# Reshaping an antibody against a retrotransposon gag domain

The target is the retrotransposon gag domain-containing protein of Smittium simulii.

Target sequence: MNTEHLGDGTDIDKPEIWIKKFEKLAGMNKWSDQETSDVFEFLMSGRAGEWYSNKAKMVEWTSIKKEFLAQFSA

Starting antibody Fv, numbered sequentially along each chain: VH: EVQLQQSGPELEKPGASVKISCKASGYDFTSRVMNWVKQSNGKSLEWIGNIHVSVVIPSYNQKFKGRATLTVDKSSSTAYMQLKSLTSEDSAVYYCARRQRRSRGMDYWGQGTTLTVSS VL: DIQMTQSPASLSASVGETVTITCRASKNIGYYLAWYQQKQGKSPQLLVYNTDDLAEGVPSRFSGSGSGTQFSLKINSLQPEDFGSYYCQHAFYRLLTFGGGTKLEIK

Computed backbone of the complex, before any changes:
Amino acid sequence: MNTEHLGDGTDIDKPEIWIKKFEKLAGMNKWSDQETSDVFEFLMSGRAGEWYSNKAKMVEWTSIKKEFLAQFSA
Amino acid sequence: EVQLQQSGPELEKPGASVKISCKASGYDFTSRVMNWVKQSNGKSLEWIGNIHVSVVIPSYNQKFKGRATLTVDKSSSTAYMQLKSLTSEDSAVYYCARRQRRSRGMDYWGQGTTLTVSS
Amino acid sequence: DIQMTQSPASLSASVGETVTITCRASKNIGYYLAWYQQKQGKSPQLLVYNTDDLAEGVPSRFSGSGSGTQFSLKINSLQPEDFGSYYCQHAFYRLLTFGGGTKLEIK
């Protein structure tokens, strides 16, 4: 998965699709909640990266996913 | 116990390339991010870039993009930093450093690798 | 594109004193600011992460604070082992930058 695709604005326009692809990747790799959150954080760039920088204290994947979708979904 | 063991000192000529290794032990290497940091004159610290080992995606400081290459070998739990087209300005100590979870801080550092580039 | 200004560049203090080192960012960088201690001949060691969280094993006499563009590391009741160099480091999503460092010397 390539970080340029998430953080360049076009990926932000389709956040639900991106999240589904990301969770499929996490499931295929059997990532723990912590690993899922860590990879998600690493992939954040551009506008999503700026947003996430202000959310550094979030710890659970379900909380991170909820906040991301709230922020970037229409 | 987390340890990052770096390769030994390097002496090179201008225009050459160097590849520094960082062998990780005591944790799941593939689940973490490895940073590389340059320290010049025993003082100035500069971030070179990092790589997430699991997805094998590097990020670079623009200053080093095109000259530095970050790679990993998952089977040997080893990260590598290659720097090409060396000049005397590349003489420094180079560190690998593991990124802390849920932070962008670096919680464990290698011992450093001294690179000397002399004419 | 973010400039970090760390001050002072050097500082002399006596054992038992309280000192403060500051870092200022050219724009709001959120909470991803860390502090490191480096003793001569050694690798840096993490002291504080996410502005105000102490790294494991770091004595409570160290504290971090700040927000937005201005951040501080405070060392209460200096001990002999606290002398050395200190660096702040910010992260803005994927880009990391270090401050210029502060050398803390015994008076």

All structures and binding outcomes described here are computed, not measured.

## Round 1: heavy-chain S54L/R102N, light-chain R94N

Heavy-chain S54 in CDR-H2 grazes target W31, while R102 in CDR-H3 lies against target Q34 and V59, hydrogen-bonding to the latter's backbone. Light-chain R94 in CDR-L3 brushes target F42, M44 and S45.

The substitutions are predicted to boost binding and give us the working design. Leucine packs against target W31 and E35, heavy-chain N102 keeps only faint contact, and light-chain N94 settles on target F42. Better cover for the tryptophan plausibly helps, though its contribution is not isolated.

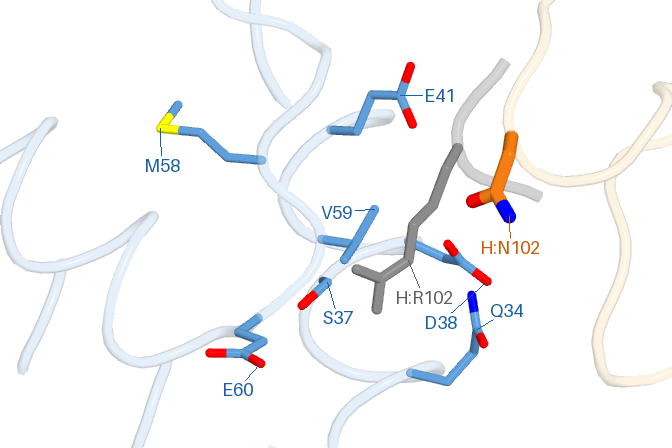
Heavy-chain R102N, with the old side chain gray, the new one orange, and target residues including Q34 and V59 blue. Each close-up shows one of several predicted models, with close polar atoms joined by dashes; the text goes by what most predictions agree on, which may be fewer bonds.

## Round 2: heavy-chain H52A/R104K, light-chain Y31N/Y93K

Heavy-chain H52 rests on target V39 and F42, and R104 forms a salt bridge with target E41. Light-chain Y31 in CDR-L1 meets target K57, while Y93 covers target S45 and G49.

This set is computed to be unfavorable and is dropped. No reliable pose emerges, so lost packing from the two tyrosines and the histidine is only a guess.

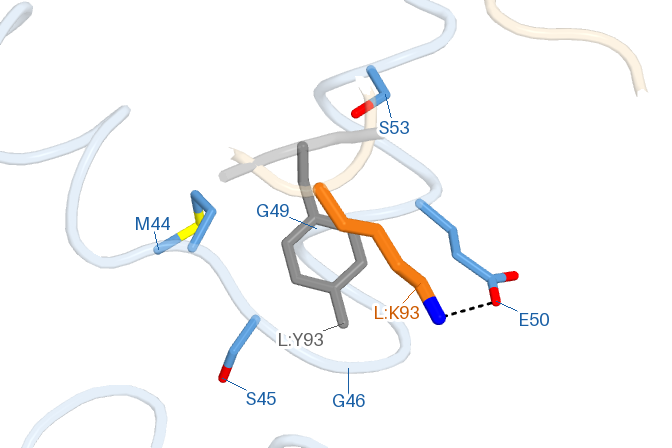
Light-chain Y93K with target S45, G49 and S53.

## Round 3: heavy-chain V55I, light-chain Y32L/F92L/Y93N

Heavy-chain V55 sits among target M1, W31 and V39. Light-chain Y32 touches target S53, F92 touches target E50, and Y93 lies over target S45 and G49.

Predicted to boost binding, all four join the working design. Isoleucine additionally reaches target T3, light-chain L32 adds target A56, and the asparagine hydrogen-bonds to the backbone of target G46. Compact side chains may fit this stretch of small target residues better than rings, while isoleucine may fill out the hydrophobic patch.

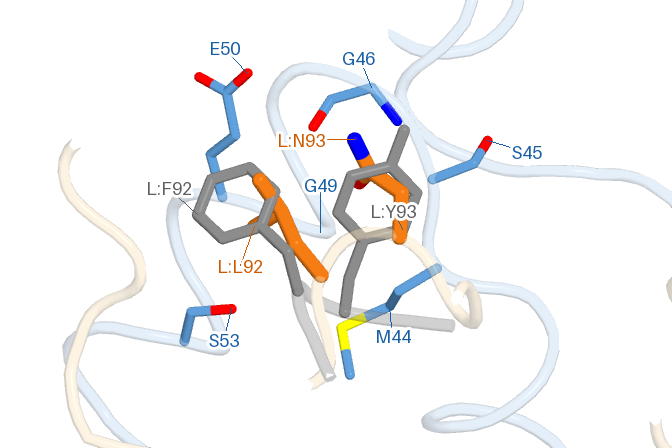
Light-chain F92L/Y93N beside target S45, G46, G49 and E50.

## Round 4: heavy-chain I55L/R99S/N102D

Heavy-chain I55 contacts target M1, T3, W31 and V39. In CDR-H3, R99 skims target D38, E41 and F42, and N102 now rests on target V59.

The combination is computed to be strongly unfavorable and is discarded. There is no dependable pose to inspect, but removing a positive charge and adding a negative one probably suits this acidic surface poorly.

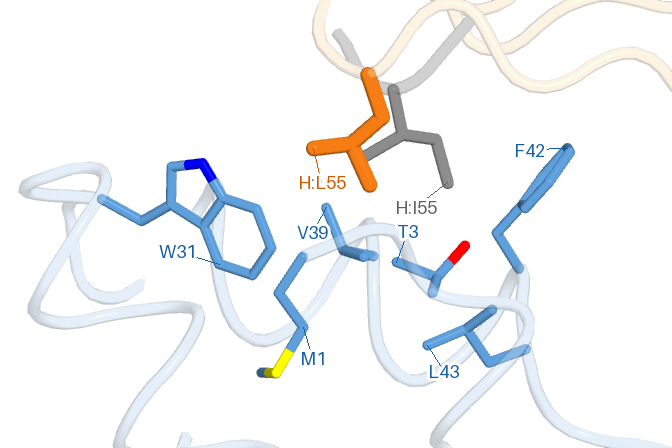
Heavy-chain I55L with target M1, T3, W31 and V39.

## Round 5: heavy-chain H52V/I57L/N102F, light-chain Y31Q

Heavy-chain H52 touches target V39 and F42, I57 touches target T3 and F42, and N102 meets target V59. Light-chain Y31 shares a backbone hydrogen bond with target S53.

These substitutions are predicted to diminish binding sharply, so the working design stands. Phenylalanine adds target Q34, but valine loses target V39, leucine loses target T3, and heavy-chain V33 leaves target F42. The fit around that ring seems sensitive to shape as well as hydrophobicity.

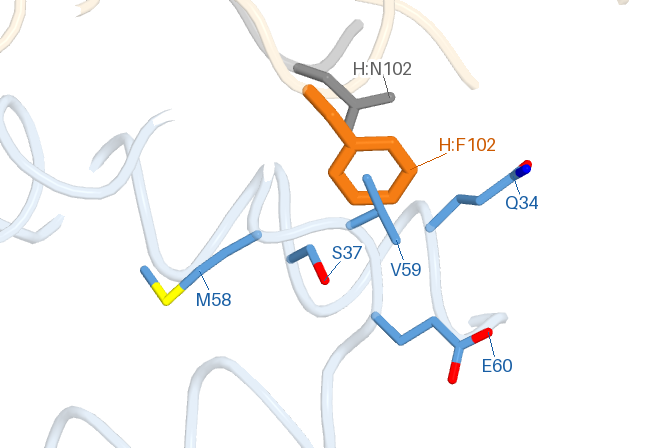
Heavy-chain N102F near target Q34 and V59.

## Round 6: heavy-chain N50F/L54V, light-chain L32Y

Heavy-chain N50 just reaches target F42, and L54 lies against target W31 and E35. Light-chain L32 contacts target S53 and A56.

The result is computed to be markedly unfavorable, and nothing is kept. Phenylalanine meets target F42 as heavy-chain V33 loses it. Valine trades target E35 for V39, and tyrosine hydrogen-bonds to target E41 but gives up A56. Disturbed packing may outweigh the new bonds, though the contacts hardly explain so large a penalty.

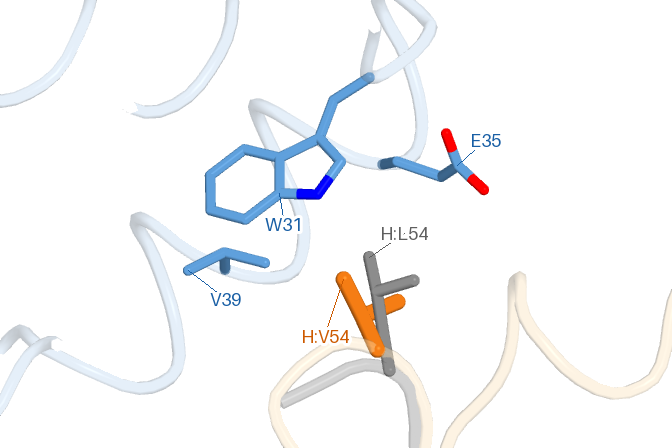
Heavy-chain L54V beside target W31, E35 and V39.

## Round 7: heavy-chain N50D/S103N/R104Y, light-chain Y31H

Heavy-chain R104 holds target E41 through both a salt bridge and a backbone hydrogen bond, and leans on target Y52. Heavy-chain N50 and S103 graze target F42 and E41 respectively, while light-chain Y31 bonds to target S53.

The set is predicted to diminish binding greatly and is left behind. Heavy-chain N103 gains a backbone bond to target E41 and histidine bonds to target N54, but tyrosine scarcely engages. The lost salt bridge is a likely cost.

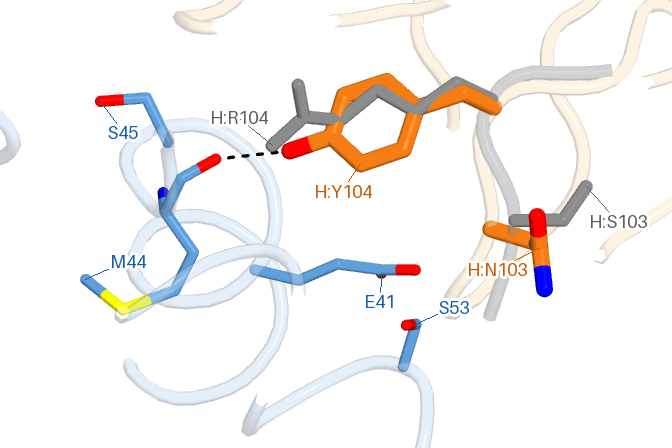
Heavy-chain S103N/R104Y near target E41 and M44, with the old binder laid onto the new pose.

## Round 8: heavy-chain R104K, light-chain L92M/N94S

Heavy-chain R104 engages target E41 and Y52. Light-chain L92 rests on target E50, and N94 on target F42.

Computed to be unfavorable, these substitutions are not adopted. Lysine keeps the salt bridge but loses the backbone bond and target Y52, serine leaves target F42, and methionine still meets target E50. Charge alone may not replace arginine's broad hydrogen-bonding group.

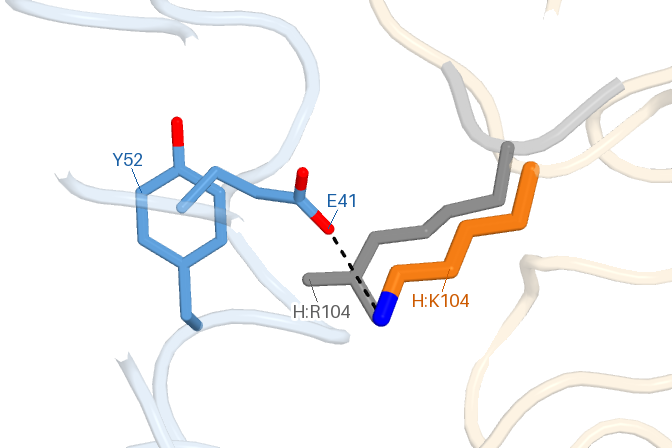
Heavy-chain R104K with target E41 and Y52.

## Round 9: heavy-chain L54S/P58T/N102G, light-chain Y31A

Heavy-chain L54 covers target W31 and E35, N102 touches target V59, and P58 has no stable partner. Light-chain Y31 bonds to the backbone of target S53.

Together they are predicted to diminish binding, leaving the working design unchanged. Every new residue makes only glancing contact. Trimming the side chains probably sacrifices useful packing on target W31 and V59.

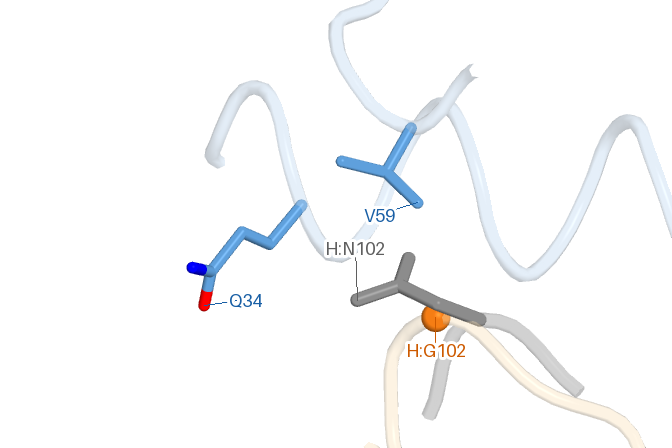
Heavy-chain N102G beside target Q34 and V59.

## Round 10: light-chain N28D/L92G/N93D

Light-chain N28 brushes target N54, and L92 contacts target E50. Light-chain N93 nestles against target S45, G46 and G49, bonding to the G46 backbone.

This round is computed to be unfavorable and is set aside. Light-chain D93 makes no lasting contact, and glycine exchanges its packing for a backbone bond to target S53. Aspartate cannot donate asparagine's hydrogen bond and may be repelled by target E50.

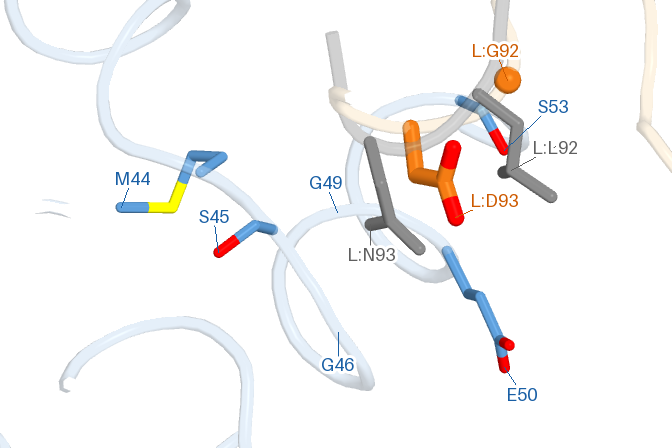
Light-chain L92G/N93D with target S45, G46, E50 and S53.

## Round 11: heavy-chain L54Y/N102Y, light-chain L32Y

Tyrosines replace heavy-chain L54, on target W31 and E35, heavy-chain N102, on target V59, and light-chain L32, on target S53 and A56.

The trio is predicted to diminish binding severely and is rejected. Heavy-chain Y54 and Y102 hydrogen-bond to target N29 and Q34 respectively, but the leucines' contacts with target E35 and A56 disappear. These sites may accommodate bulky rings poorly.

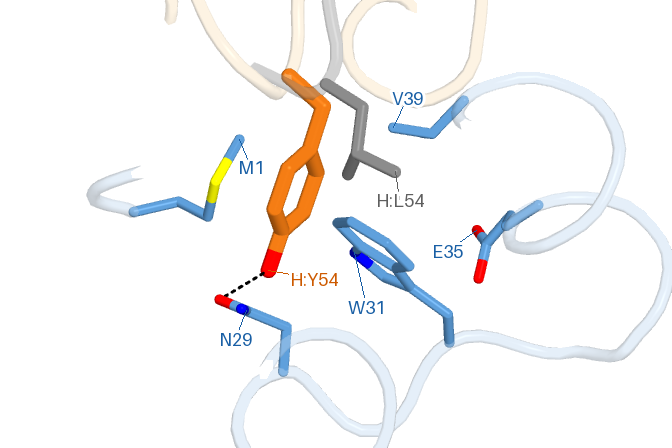
Heavy-chain L54Y among target M1, N29, W31 and E35.

## Round 12: heavy-chain S31Q, light-chain Y31A/L32F/L92R

Heavy-chain S31 in CDR-H1 touches target E35. Light-chain Y31 and L32 both meet target S53, and L92 lies on target E50.

The change is computed to be unfavorable, so the working design holds. Glutamine hydrogen-bonds to target E35, phenylalanine adds target Y52, and arginine pairs with target E50. However, light-chain N93 loses its hold on target S45 and its bond to G46, suggesting that the larger neighbors unsettle it.

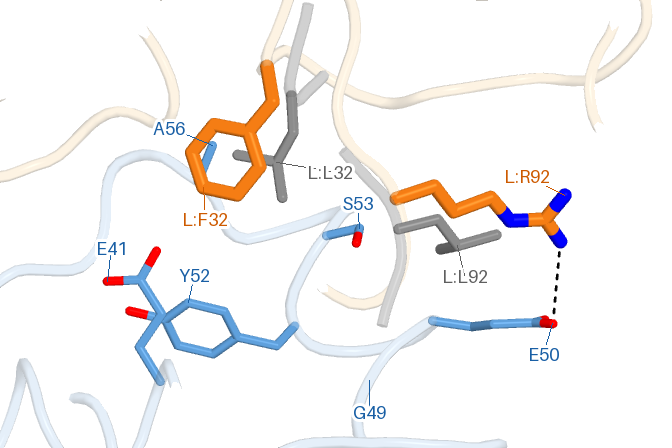
Light-chain L32F/L92R near target E50, Y52, S53 and A56.

## Round 13: heavy-chain L54Y, light-chain I29M/Y31R

Heavy-chain L54 packs against target W31 and E35. Light-chain I29 grazes target S53, to which light-chain Y31 makes its backbone bond.

These are predicted to diminish binding steeply and go no further. Tyrosine again gains target N29 at the expense of E35. Arginine preserves the backbone bond but sits close to target K57, where repulsion probably adds to the cost.

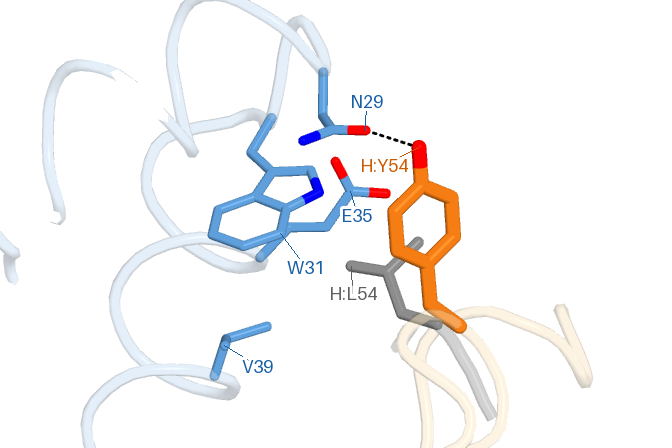
Heavy-chain L54Y with target N29, W31, E35 and V39.

## Round 14: heavy-chain I57E/N102S, light-chain Y31A

Heavy-chain I57 contacts target T3 and F42, and N102 contacts target V59. Light-chain Y31 pairs with the target S53 backbone.

The set is computed to be unfavorable and is not retained. Alanine keeps the backbone bond, but serine only skims the surface and glutamate loses target T3. A carboxylate against target F42 likely pays for shedding its water.

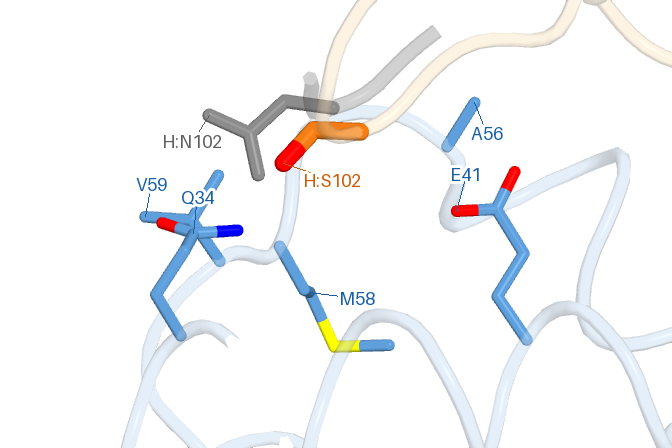
Heavy-chain N102S near target E41, A56, M58 and V59.

## Round 15: heavy-chain S31F/I55G/S59T, light-chain I29F

Heavy-chain S31 meets target E35, I55 fills the patch around target W31 and V39, and S59 brushes target F42. Light-chain I29 lightly touches target S53.

Predicted to diminish binding substantially, the set is discarded. The pose shifts, and although heavy-chain F31 spreads over target E35, D38 and V39, heavy-chain V33, H52 and L54 lose target F42, V39 and W31 respectively. Removing the isoleucine may undermine the whole cluster.

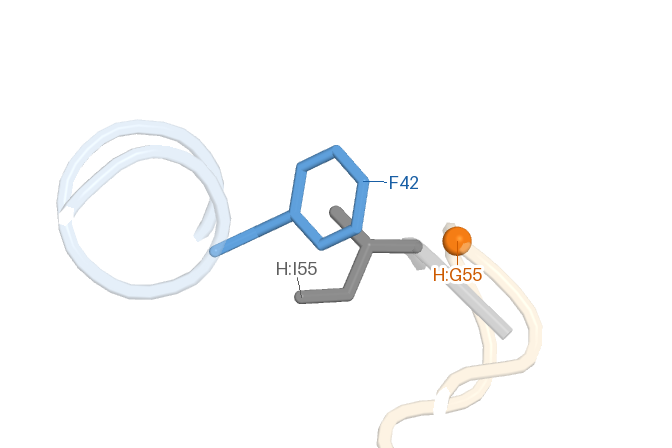
Heavy-chain I55G near target F42, with the old binder laid onto the new pose.

## Round 16: heavy-chain Q100R, light-chain A91G/N94R

Heavy-chain Q100 in CDR-H3 has no persistent contact. Light-chain A91 grazes target S53, and N94, here reverting to arginine, rests on target F42.

The combination is computed to be favorable and enters the working design. Light-chain R94 spans target F42 and L43, while the other two new residues make no steady contact. Heavy-chain H52 and R99 gain hydrogen bonds to target D38, and heavy-chain I55 reaches target F42. Loop adjustment and added positive charge near an acidic surface could both contribute.

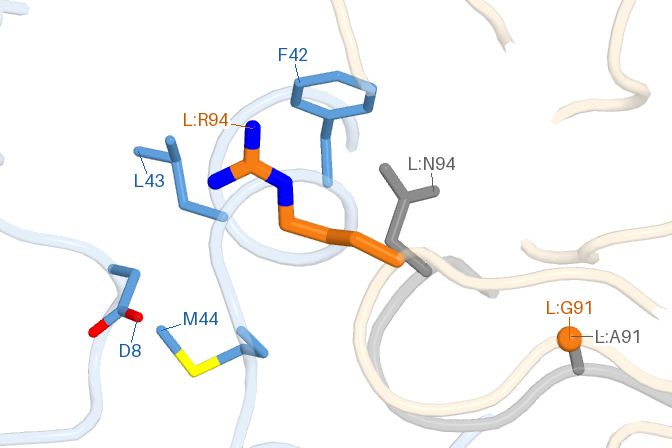
Light-chain A91G/N94R with target F42, L43 and M44.

## Round 17: heavy-chain V56D/P58E, light-chain Y31I

Heavy-chain V56 and P58 in CDR-H2 have no regular target partners. Light-chain Y31 bonds to target S53 and now also touches N54.

These substitutions are predicted to boost binding and are carried forward. Isoleucine retains the backbone bond and packs against target A56 and K57, which may offset light-chain L92 leaving target E50 and heavy-chain R101 losing a bond to target Q34. Neither acid engages the target, so contacts cannot explain any part they play.

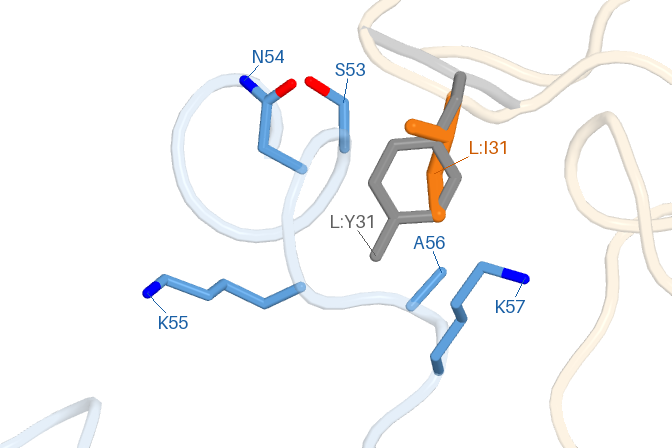
Light-chain Y31I beside target S53, N54, A56 and K57.

## What this target wants from a binder

The best design is computed to be far more favorable than the start. It carries heavy-chain S54L/V55I/V56D/P58E/Q100R/R102N and light-chain Y31I/Y32L/A91G/F92L/Y93N.

Final sequence: VH: EVQLQQSGPELEKPGASVKISCKASGYDFTSRVMNWVKQSNGKSLEWIGNIHVLIDIESYNQKFKGRATLTVDKSSSTAYMQLKSLTSEDSAVYYCARRRRNSRGMDYWGQGTTLTVSS VL: DIQMTQSPASLSASVGETVTITCRASKNIGILLAWYQQKQGKSPQLLVYNTDDLAEGVPSRFSGSGSGTQFSLKINSLQPEDFGSYYCQHGLNRLLTFGGGTKLEIK

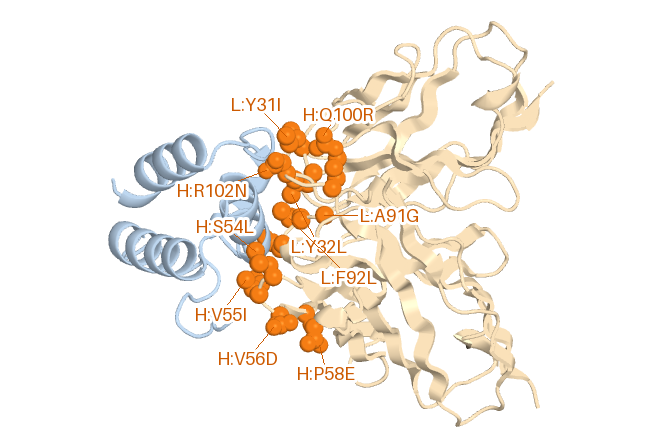
The final complex, with the target pale blue, the binder pale orange, and side chains that differ from the start as orange spheres.

Because substitutions come in groups, individual preferences remain inferences. Over target W31, V39 and F42, the predictions favor a closely fitted, mostly aliphatic cluster of heavy-chain V33, H52, L54, I55 and I57. For target D38 and E41 they favor arginines at heavy-chain 99, 101 and 104, with a modest, neutral asparagine at 102 against target V59.

On the light-chain side, they favor aliphatic I31 and L32 along target S53 to K57, and D52 and D53 paired with target K57. Light-chain N93 suits the turn at target S45, and R94 lies against target F42.

The predictions argue against stripping side chains from the hydrophobic cluster, placing rings at heavy-chain 54 or 102 or light-chain 32, and introducing acids at heavy-chain 57 or 102 or light-chain 93. A positive charge beside target K57 also looks costly. Extra hydrogen bonds repeatedly fail to improve predicted binding when the established packing is disturbed.